# Minibinder substitutions against TsaE

The target is the tRNA threonylcarbamoyladenosine biosynthesis protein TsaE from Aminobacterium.

Target sequence: MEITTASPEETKQVGIYMSDHVYPGLSILLYGDLGAGKTMLVRGLGEGLGARGVRSPSFTLINEYNGRLPLAHVDLYRLEKGEEYDLGLSEYLDDGFVMVIEWPDRLNVLPPEDTWILFFDRVSENVRRISFEAKGEKACQKLHALYKELEESKS

Starting binder sequence: GILTVQLDNGEEVERDLDAPEYQDLKNYLLARLPNMESFSDYKAAAEKYLAENVPPAEHEVFRWLYIYFYNPVMEEKREREAQ

The two are predicted to dock like this:
């Protein structure tokens, strides 16, 4: 499953559409290089959830948001590859957070089932390609519903 | 380092990312960088490798591995293009 966006605003809008299909305990793994649109998509997800006013201390790896569902935005860019870290991520999932993870190649334990996996490719300066994979039966069903909505919105 | 993943049957497995068979997959993908512009190209190359070189019983693990390797492999592509 794959879509193309023509601007950062369209990438943010994808995140807004995602907010209608996420559910408690879903992990979302974001693969892709710097500037590929990952953070803009996360802003859209937060906006779609009505996420507000969660203090995000500078230099923390995990930013928490309160909205229709609790959201944890995990950015592992600064972690060293191959190092072991105890980030407490399983507690967020147990507490019913939607967890979105940038730079998941820094993890040594991947989330269990109920995972979306997104791949961001830069096609040109303003054009991005986003590819979707899922693990877990419910995650697959919700991803198919999202993809149908995204395809209908492009017509 | 050691990667832990959960298989579809619920089993958790640990794999050493530095093991030769996993580095062989990574090196295969690196050798094909000139023909890769997207995850779709990457996945096609990786799935061909699995079909030709990996027993079906190990395919699920190798699929997590090529997902995990996506960022470092595509970072190498960008570094080569910047030269």
């Amino acid at each position: 499953m794959e879509i193309t966006t023509a601007s950062p605003e369209e990438t943010k809008q994808v995140g807004i559409y995602m907010s209608d299909h996420v559910y408690p305990g879903l992990s979302i793994l974001l693969y892709g290089d710097l500037g590929a649109g990952k953070t803009m998509l996360v802003r859209g997800l937060g906006e779609g959830l009505g996420a507000r006013g969660v203090r995000s201390p500078s230099f923390t790896l995990i930013n928490e948001y309160n909205g229709r569902l609790p959201l944890a935005h995990v950015d592992l860019y600064r972690l060293e590859k191959g190092e072991e870290y105890d980030l407490g991520l399983s507690e967020y999932l147990d507490d019913g957070f939607v967890m979105v993870i940038e730079w998941p190649d820094r993890l040594n334990v991947l989330p269990p089932e109920d995972t979306w996996i997104l791949f961001f490719d830069r096609v040109s300066e303003n054009v991005r390609r986003i590819s979707f994979e899922a693990k877990g039966e419910k995650a697959c069903q919700k991803l198919h519903a999202l993809y149908k909505e995204l395809e209908e919105s492009k017509s | 380092g050691i990667l832990t993943v959960q298989l579809d049957n619920g089993e958790e497995v640990e794999r050493d990312l530095d093991a030769p068979e996993y580095q062989d997959l990574k090196n295969y993908l690196l050798a094909r960088l000139p023909n890769m512009e997207s995850f779709s190209d990457y996945k096609a190359a990786a799935e061909k490798y699995l079909a030709e070189n990996v027993p079906p019983a190990e395919h699920e693990v190798f699929r997590w591995l090529y997902i995990y390797f996506y960022n470092p492999v595509m970072e190498e592509k960008r570094e080569r293009e910047a030269q």

All structures and binding effects described here are computed, and none has been measured.

## F39->I

The predicted effect of F39->I is negative. At the start of binder helix 2, F39 lies against target F119, S131 and E133, and its backbone hydrogen-bonds to target D121. Isoleucine keeps F119 and S131 and touches F120 and D121, but loses E133 and the backbone bond. Binder K43 gains contacts, while binder Y70 trades its hydrogen bond to target D121 for one to the F120 backbone. A flat ring probably fits these target strands better than a branched side chain. F39 stays.

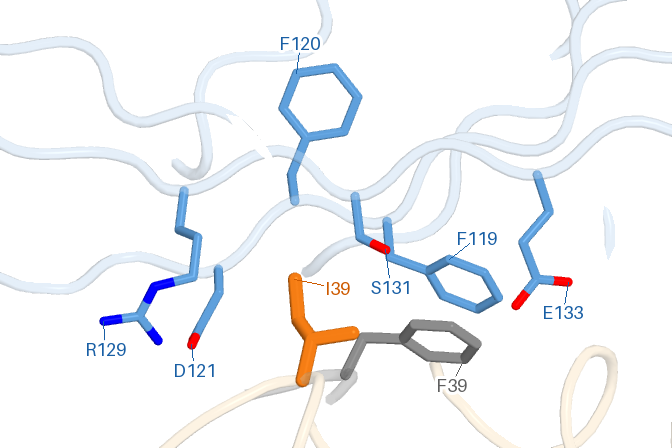
F39->I beside target F119, D121, S131 and E133, with the old side chain gray, the new one orange and target residues blue. In every panel, a dashed line is a polar contact in that particular model; only those that persist from model to model count as bonds in the text.

## I2->L/F39->Y

The calculation favors I2->L/F39->Y. Binder Y39 preserves the phenylalanine's contacts and adds a hydrogen bond to target E133. Position 2, in the binder's first strand, only grazes target N108 with either side chain. The new bond is the visible difference, but the gain cannot be assigned to either substitution alone. Both enter the parent sequence, the best design so far.

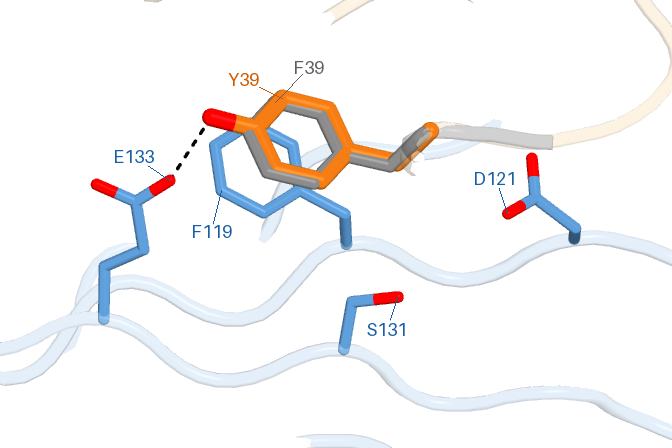
F39->Y with target F119, D121, S131 and E133.

## N71->H

N71->H has a strongly negative predicted effect. N71, in binder helix 3, sits against target Y31, W103 and D105 and hydrogen-bonds to D105 and the G32 backbone. Histidine retains only the W103 contact, and neighboring binder residues Y70 and P72 lose their packing on target Y31 and D105, respectively. The site appears to need the size and bonding geometry of a small amide, so being polar is not enough. N71 is retained.

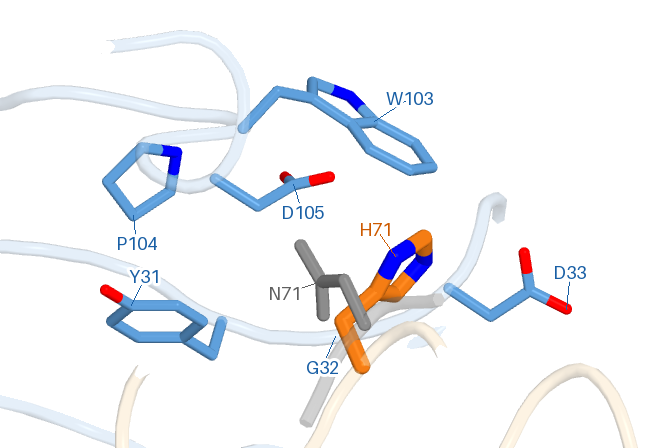
N71->H among target Y31, G32, W103 and D105.

## E37->N

With E37->N, the prediction is essentially unchanged. This binder loop residue only brushes target D121 and R129 before and after, which may explain why removing its charge matters little. The parent sequence keeps E37.

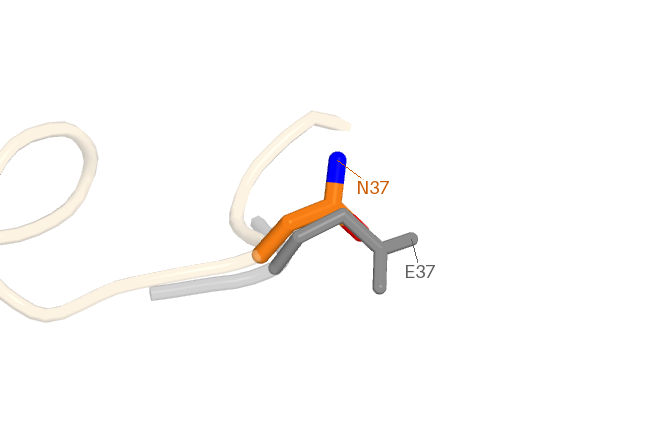
E37->N, with no target residue near enough to be drawn.

## Y39->R/E60->I

Y39->R/E60->I is strongly disfavored by the calculation. The variant has no reliably predicted binding arrangement, so its contacts cannot be read. In the parent sequence, binder Y39 covers target F119, S131 and E133, while E60 in binder helix 3 makes no consistent target contact. Losing the ring is a plausible cause, although an effect of I60 on the binder's own fold cannot be excluded. Neither substitution is kept.

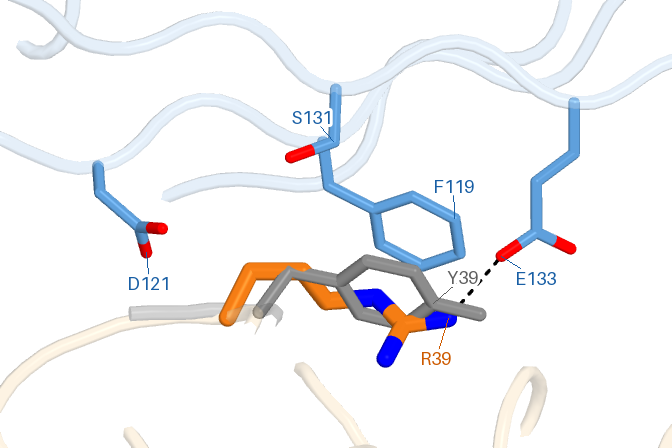
Y39->R with target F119, D121, S131 and E133.

## N71->L/R78->I

For N71->L/R78->I, the predicted effect is strongly negative. Binder L71 still fits against target Y31, G32, W103 and D105, but cannot make the asparagine's hydrogen bonds. Farther along helix 3, I78 touches target D33 without the arginine's salt bridge. Either loss could contribute, and together they suggest that packing does not replace polar pairing here. Both substitutions are dropped.

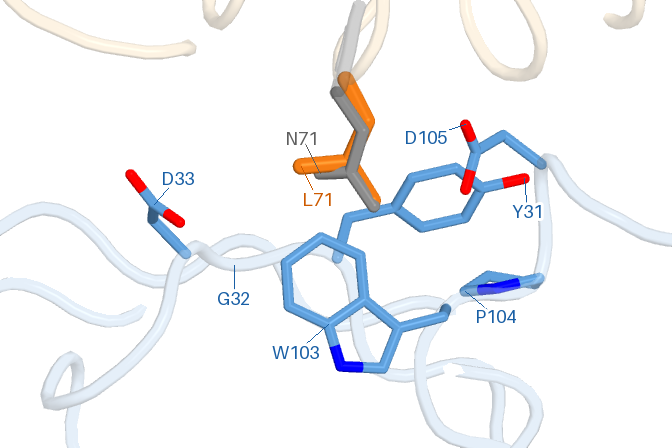
N71->L among target Y31, G32, W103 and D105.

## Y70->K

The calculation strongly disfavors Y70->K. In the parent sequence, this helix 3 tyrosine rests on target Y31 and F119 and hydrogen-bonds to target D121. Lysine could in principle pair with that aspartate, but the variant yields no dependable model of the complex. The likely explanation is that a flexible, charged chain cannot replace a ring against the target's aromatic residues. Y70 remains.

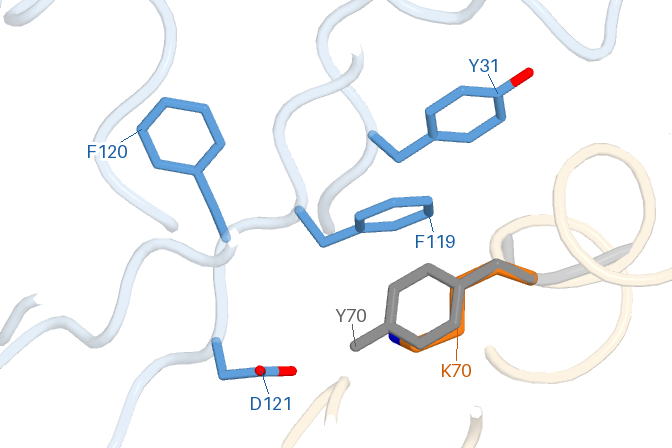
Y70->K beside target Y31, F119 and D121.

## Y68->L/N71->Y

Y68->L/N71->Y gives a large negative predicted effect. Binder Y68, in helix 3, packs against target D105 and L110 and hydrogen-bonds to the D105 and L107 backbones. Leucine keeps only the L110 contact. Binder Y71 gives up the asparagine's interactions for contact with target G32 and D33, including a hydrogen bond to D33.

The disturbance spreads: binder Y39 loses its backbone bond to target D121, and binder I67 leaves target Y31 and touches E133. The two substitutions' contributions cannot be separated, and neither is carried forward.

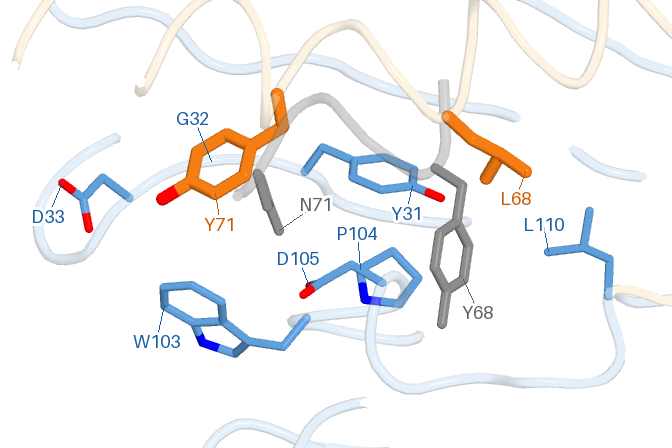
Y68->L/N71->Y with target Y31, G32, D33, W103, D105 and L110.

## Y68->Q

The predicted effect of Y68->Q is positive. Glutamine gives up the tyrosine's bonds to the target D105 and L107 backbones and instead hydrogen-bonds to target Y31 and the P104 backbone. It packs against Y31 while keeping L110, and binder W64 gains a contact with target L29. The slimmer polar side chain may let helix 3 settle more closely on the target. Q68 joins L2 and Y39 in the parent sequence.

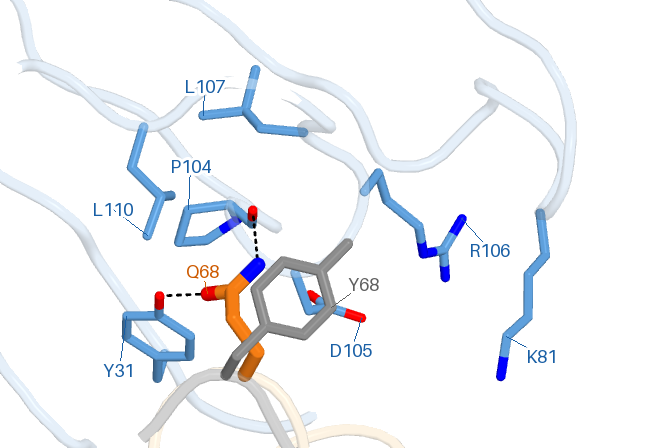
Y68->Q with target Y31, P104, D105, L107 and L110.

## E75->Q

E75->Q is neutral in the calculation. Binder E75, in helix 3, forms a salt bridge with target K81 in the starting design, but in the current parent sequence it lies near the like-charged target D33. Glutamine removes that pairing and finds no stable partner, suggesting that any repulsion is minor. E75 is left in place.

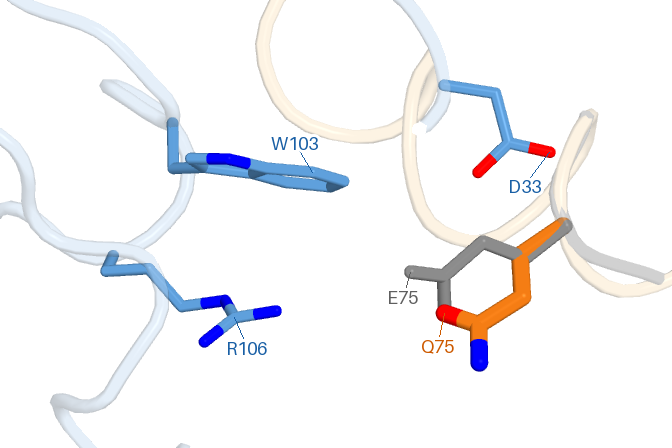
E75->Q near target D33, W103 and R106.

## Y39->F

Reverting with Y39->F leaves the prediction about the same. Binder F39 loses the hydrogen bond to target E133 but retains the packing on F119, S131 and E133 and the backbone bond to D121. In this background the ring appears to matter more than the hydroxyl, which cautions against crediting the earlier paired gain to that hydrogen bond. The parent sequence keeps Y39.

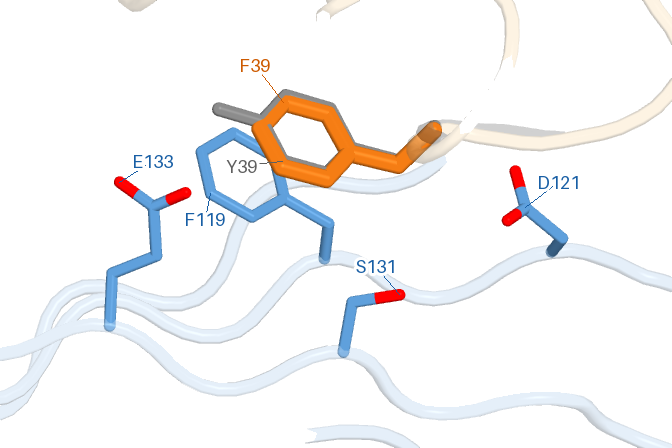
Y39->F with target F119, D121, S131 and E133.

## L2->K/R78->H

L2->K/R78->H has no appreciable predicted effect. Binder K2, like leucine, makes only glancing contact with target N108. Binder H78 loses the salt bridge to target D33 and scarcely reaches that residue. Unless the substitutions offset each other, the bridge is dispensable, which points toward position 71 as the main problem in N71->L/R78->I. Neither substitution is adopted.

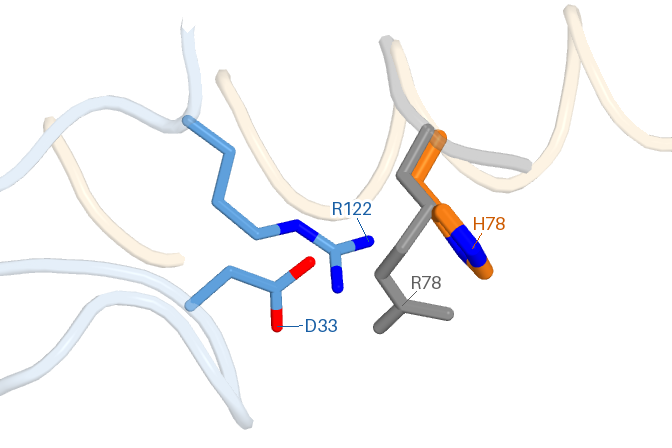
R78->H near target D33 and R122.

## E37->Y

The calculation is indifferent to E37->Y. Binder Y37 skims target R129 and loses the glutamate's faint contact with D121. Even a large ring finds little to pack against from this loop position, so E37 stays.

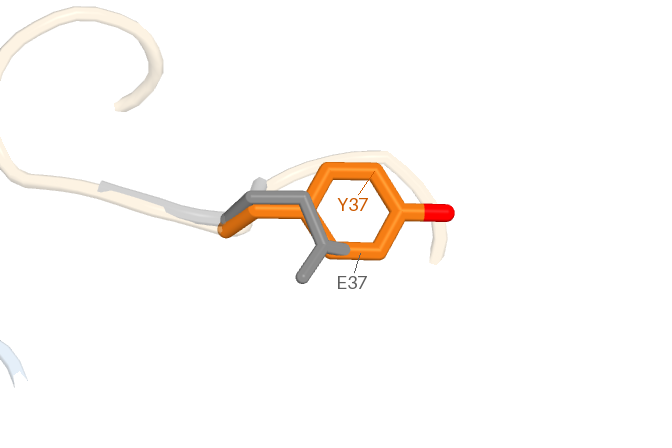
E37->Y, with no target residue within drawing range.

## N71->Y/R78->E

The predicted effect of N71->Y/R78->E is strongly negative. Binder Y71 touches target G32, D33 and W103 and hydrogen-bonds to D33, but the asparagine's bonds to G32 and D105 are gone. Binder Q68 also loses its bond to the target P104 backbone, and binder E78 puts a negative charge beside target D33 in place of a salt bridge. Excess bulk and charge repulsion may both contribute. The variant is set aside.

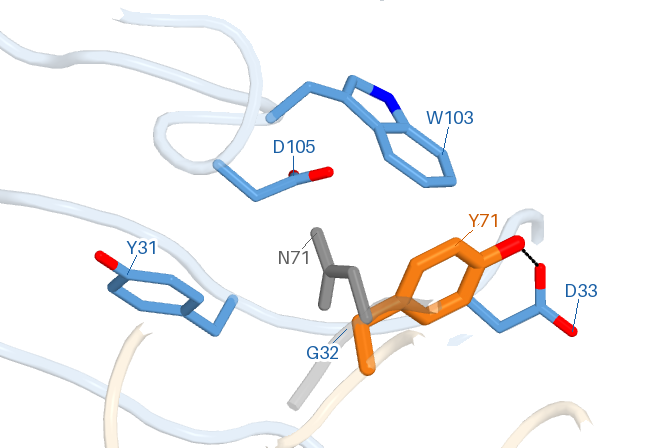
N71->Y among target Y31, G32, D33, W103 and D105.

## E75->K/R78->K

E75->K/R78->K makes little difference to the prediction. Binder K78 preserves the salt bridge with target D33, while K75 removes the like-charge pairing without gaining a lasting contact. This end of helix 3 seems tolerant of extra positive charge but shows no benefit from it. The parent sequence is unchanged.

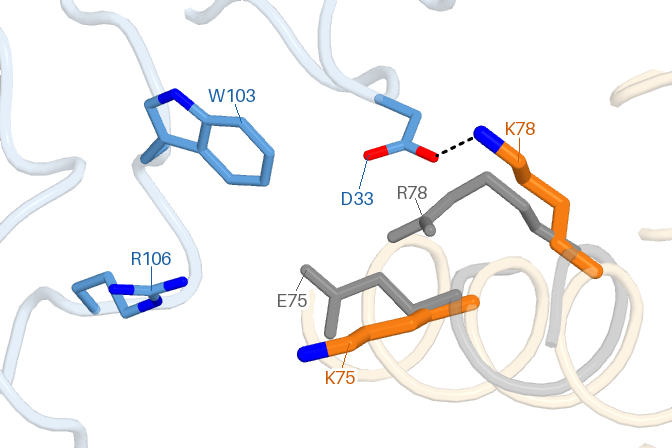
E75->K/R78->K near target D33, W103 and R106.

## E37->R/N71->W

E37->R/N71->W is heavily disfavored by the calculation. Binder R37 remains at the fringe of target D121 and R129. Binder W71 lies against target G32, D33, W103 and D105, but loses the Y31 contact and the asparagine's hydrogen bonds. Since other substitutions at 37 are neutral, the tryptophan is the likelier cause, although it is not tested alone. Neither is kept.

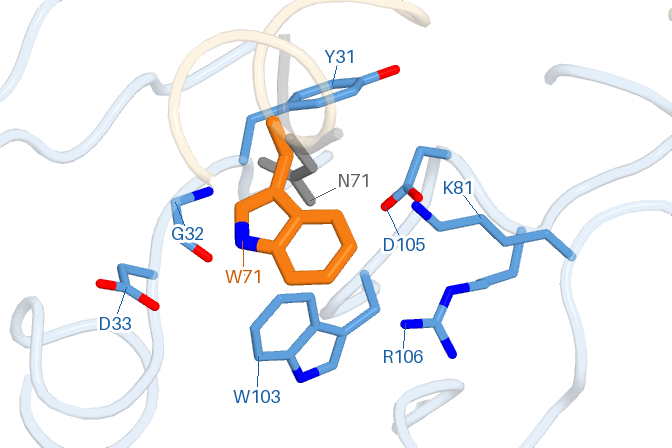
N71->W among target Y31, G32, D33, W103 and D105.

## The resulting design and what TsaE favors

The best design carries I2->L/F39->Y/Y68->Q. The calculation favors it by a large margin over the starting design, and its interface is predicted with confidence.

Final binder sequence: GLLTVQLDNGEEVERDLDAPEYQDLKNYLLARLPNMESYSDYKAAAEKYLAENVPPAEHEVFRWLYIQFYNPVMEEKREREAQ

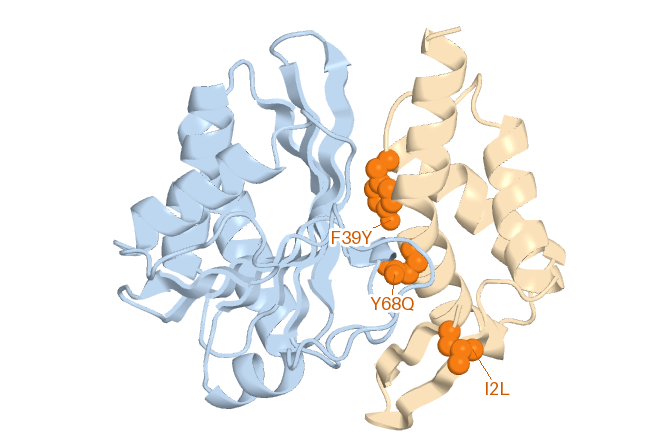
The final complex, with the target pale blue, the binder pale orange and side chains that differ from the start as orange spheres.

The predictions favor an interface built on binder helix 3. Asparagine is preferred at 71, where it hydrogen-bonds to target G32 and D105; every variant replacing it is strongly disfavored, though only histidine is tested alone. Glutamine is favored over tyrosine at 68, where it bonds to target Y31 and P104. Tyrosine at 70 and either tyrosine or phenylalanine at 39 supply rings against target F119.

Other modelled contacts are untested by substitution. Binder W64 and I67 cover the hydrophobic surface around target I117, binder K43 pairs with target E133, and binder T4 makes backbone hydrogen bonds with target N108 and L110.

Binder positions 2, 37, 75 and 78 tolerate several side chains, although isoleucine and glutamate at 78 appear only in disfavored pairs. The predictions argue against rings or a purely hydrophobic side chain at 71, and against trading the rings at 39 and 70 for branched or positively charged residues.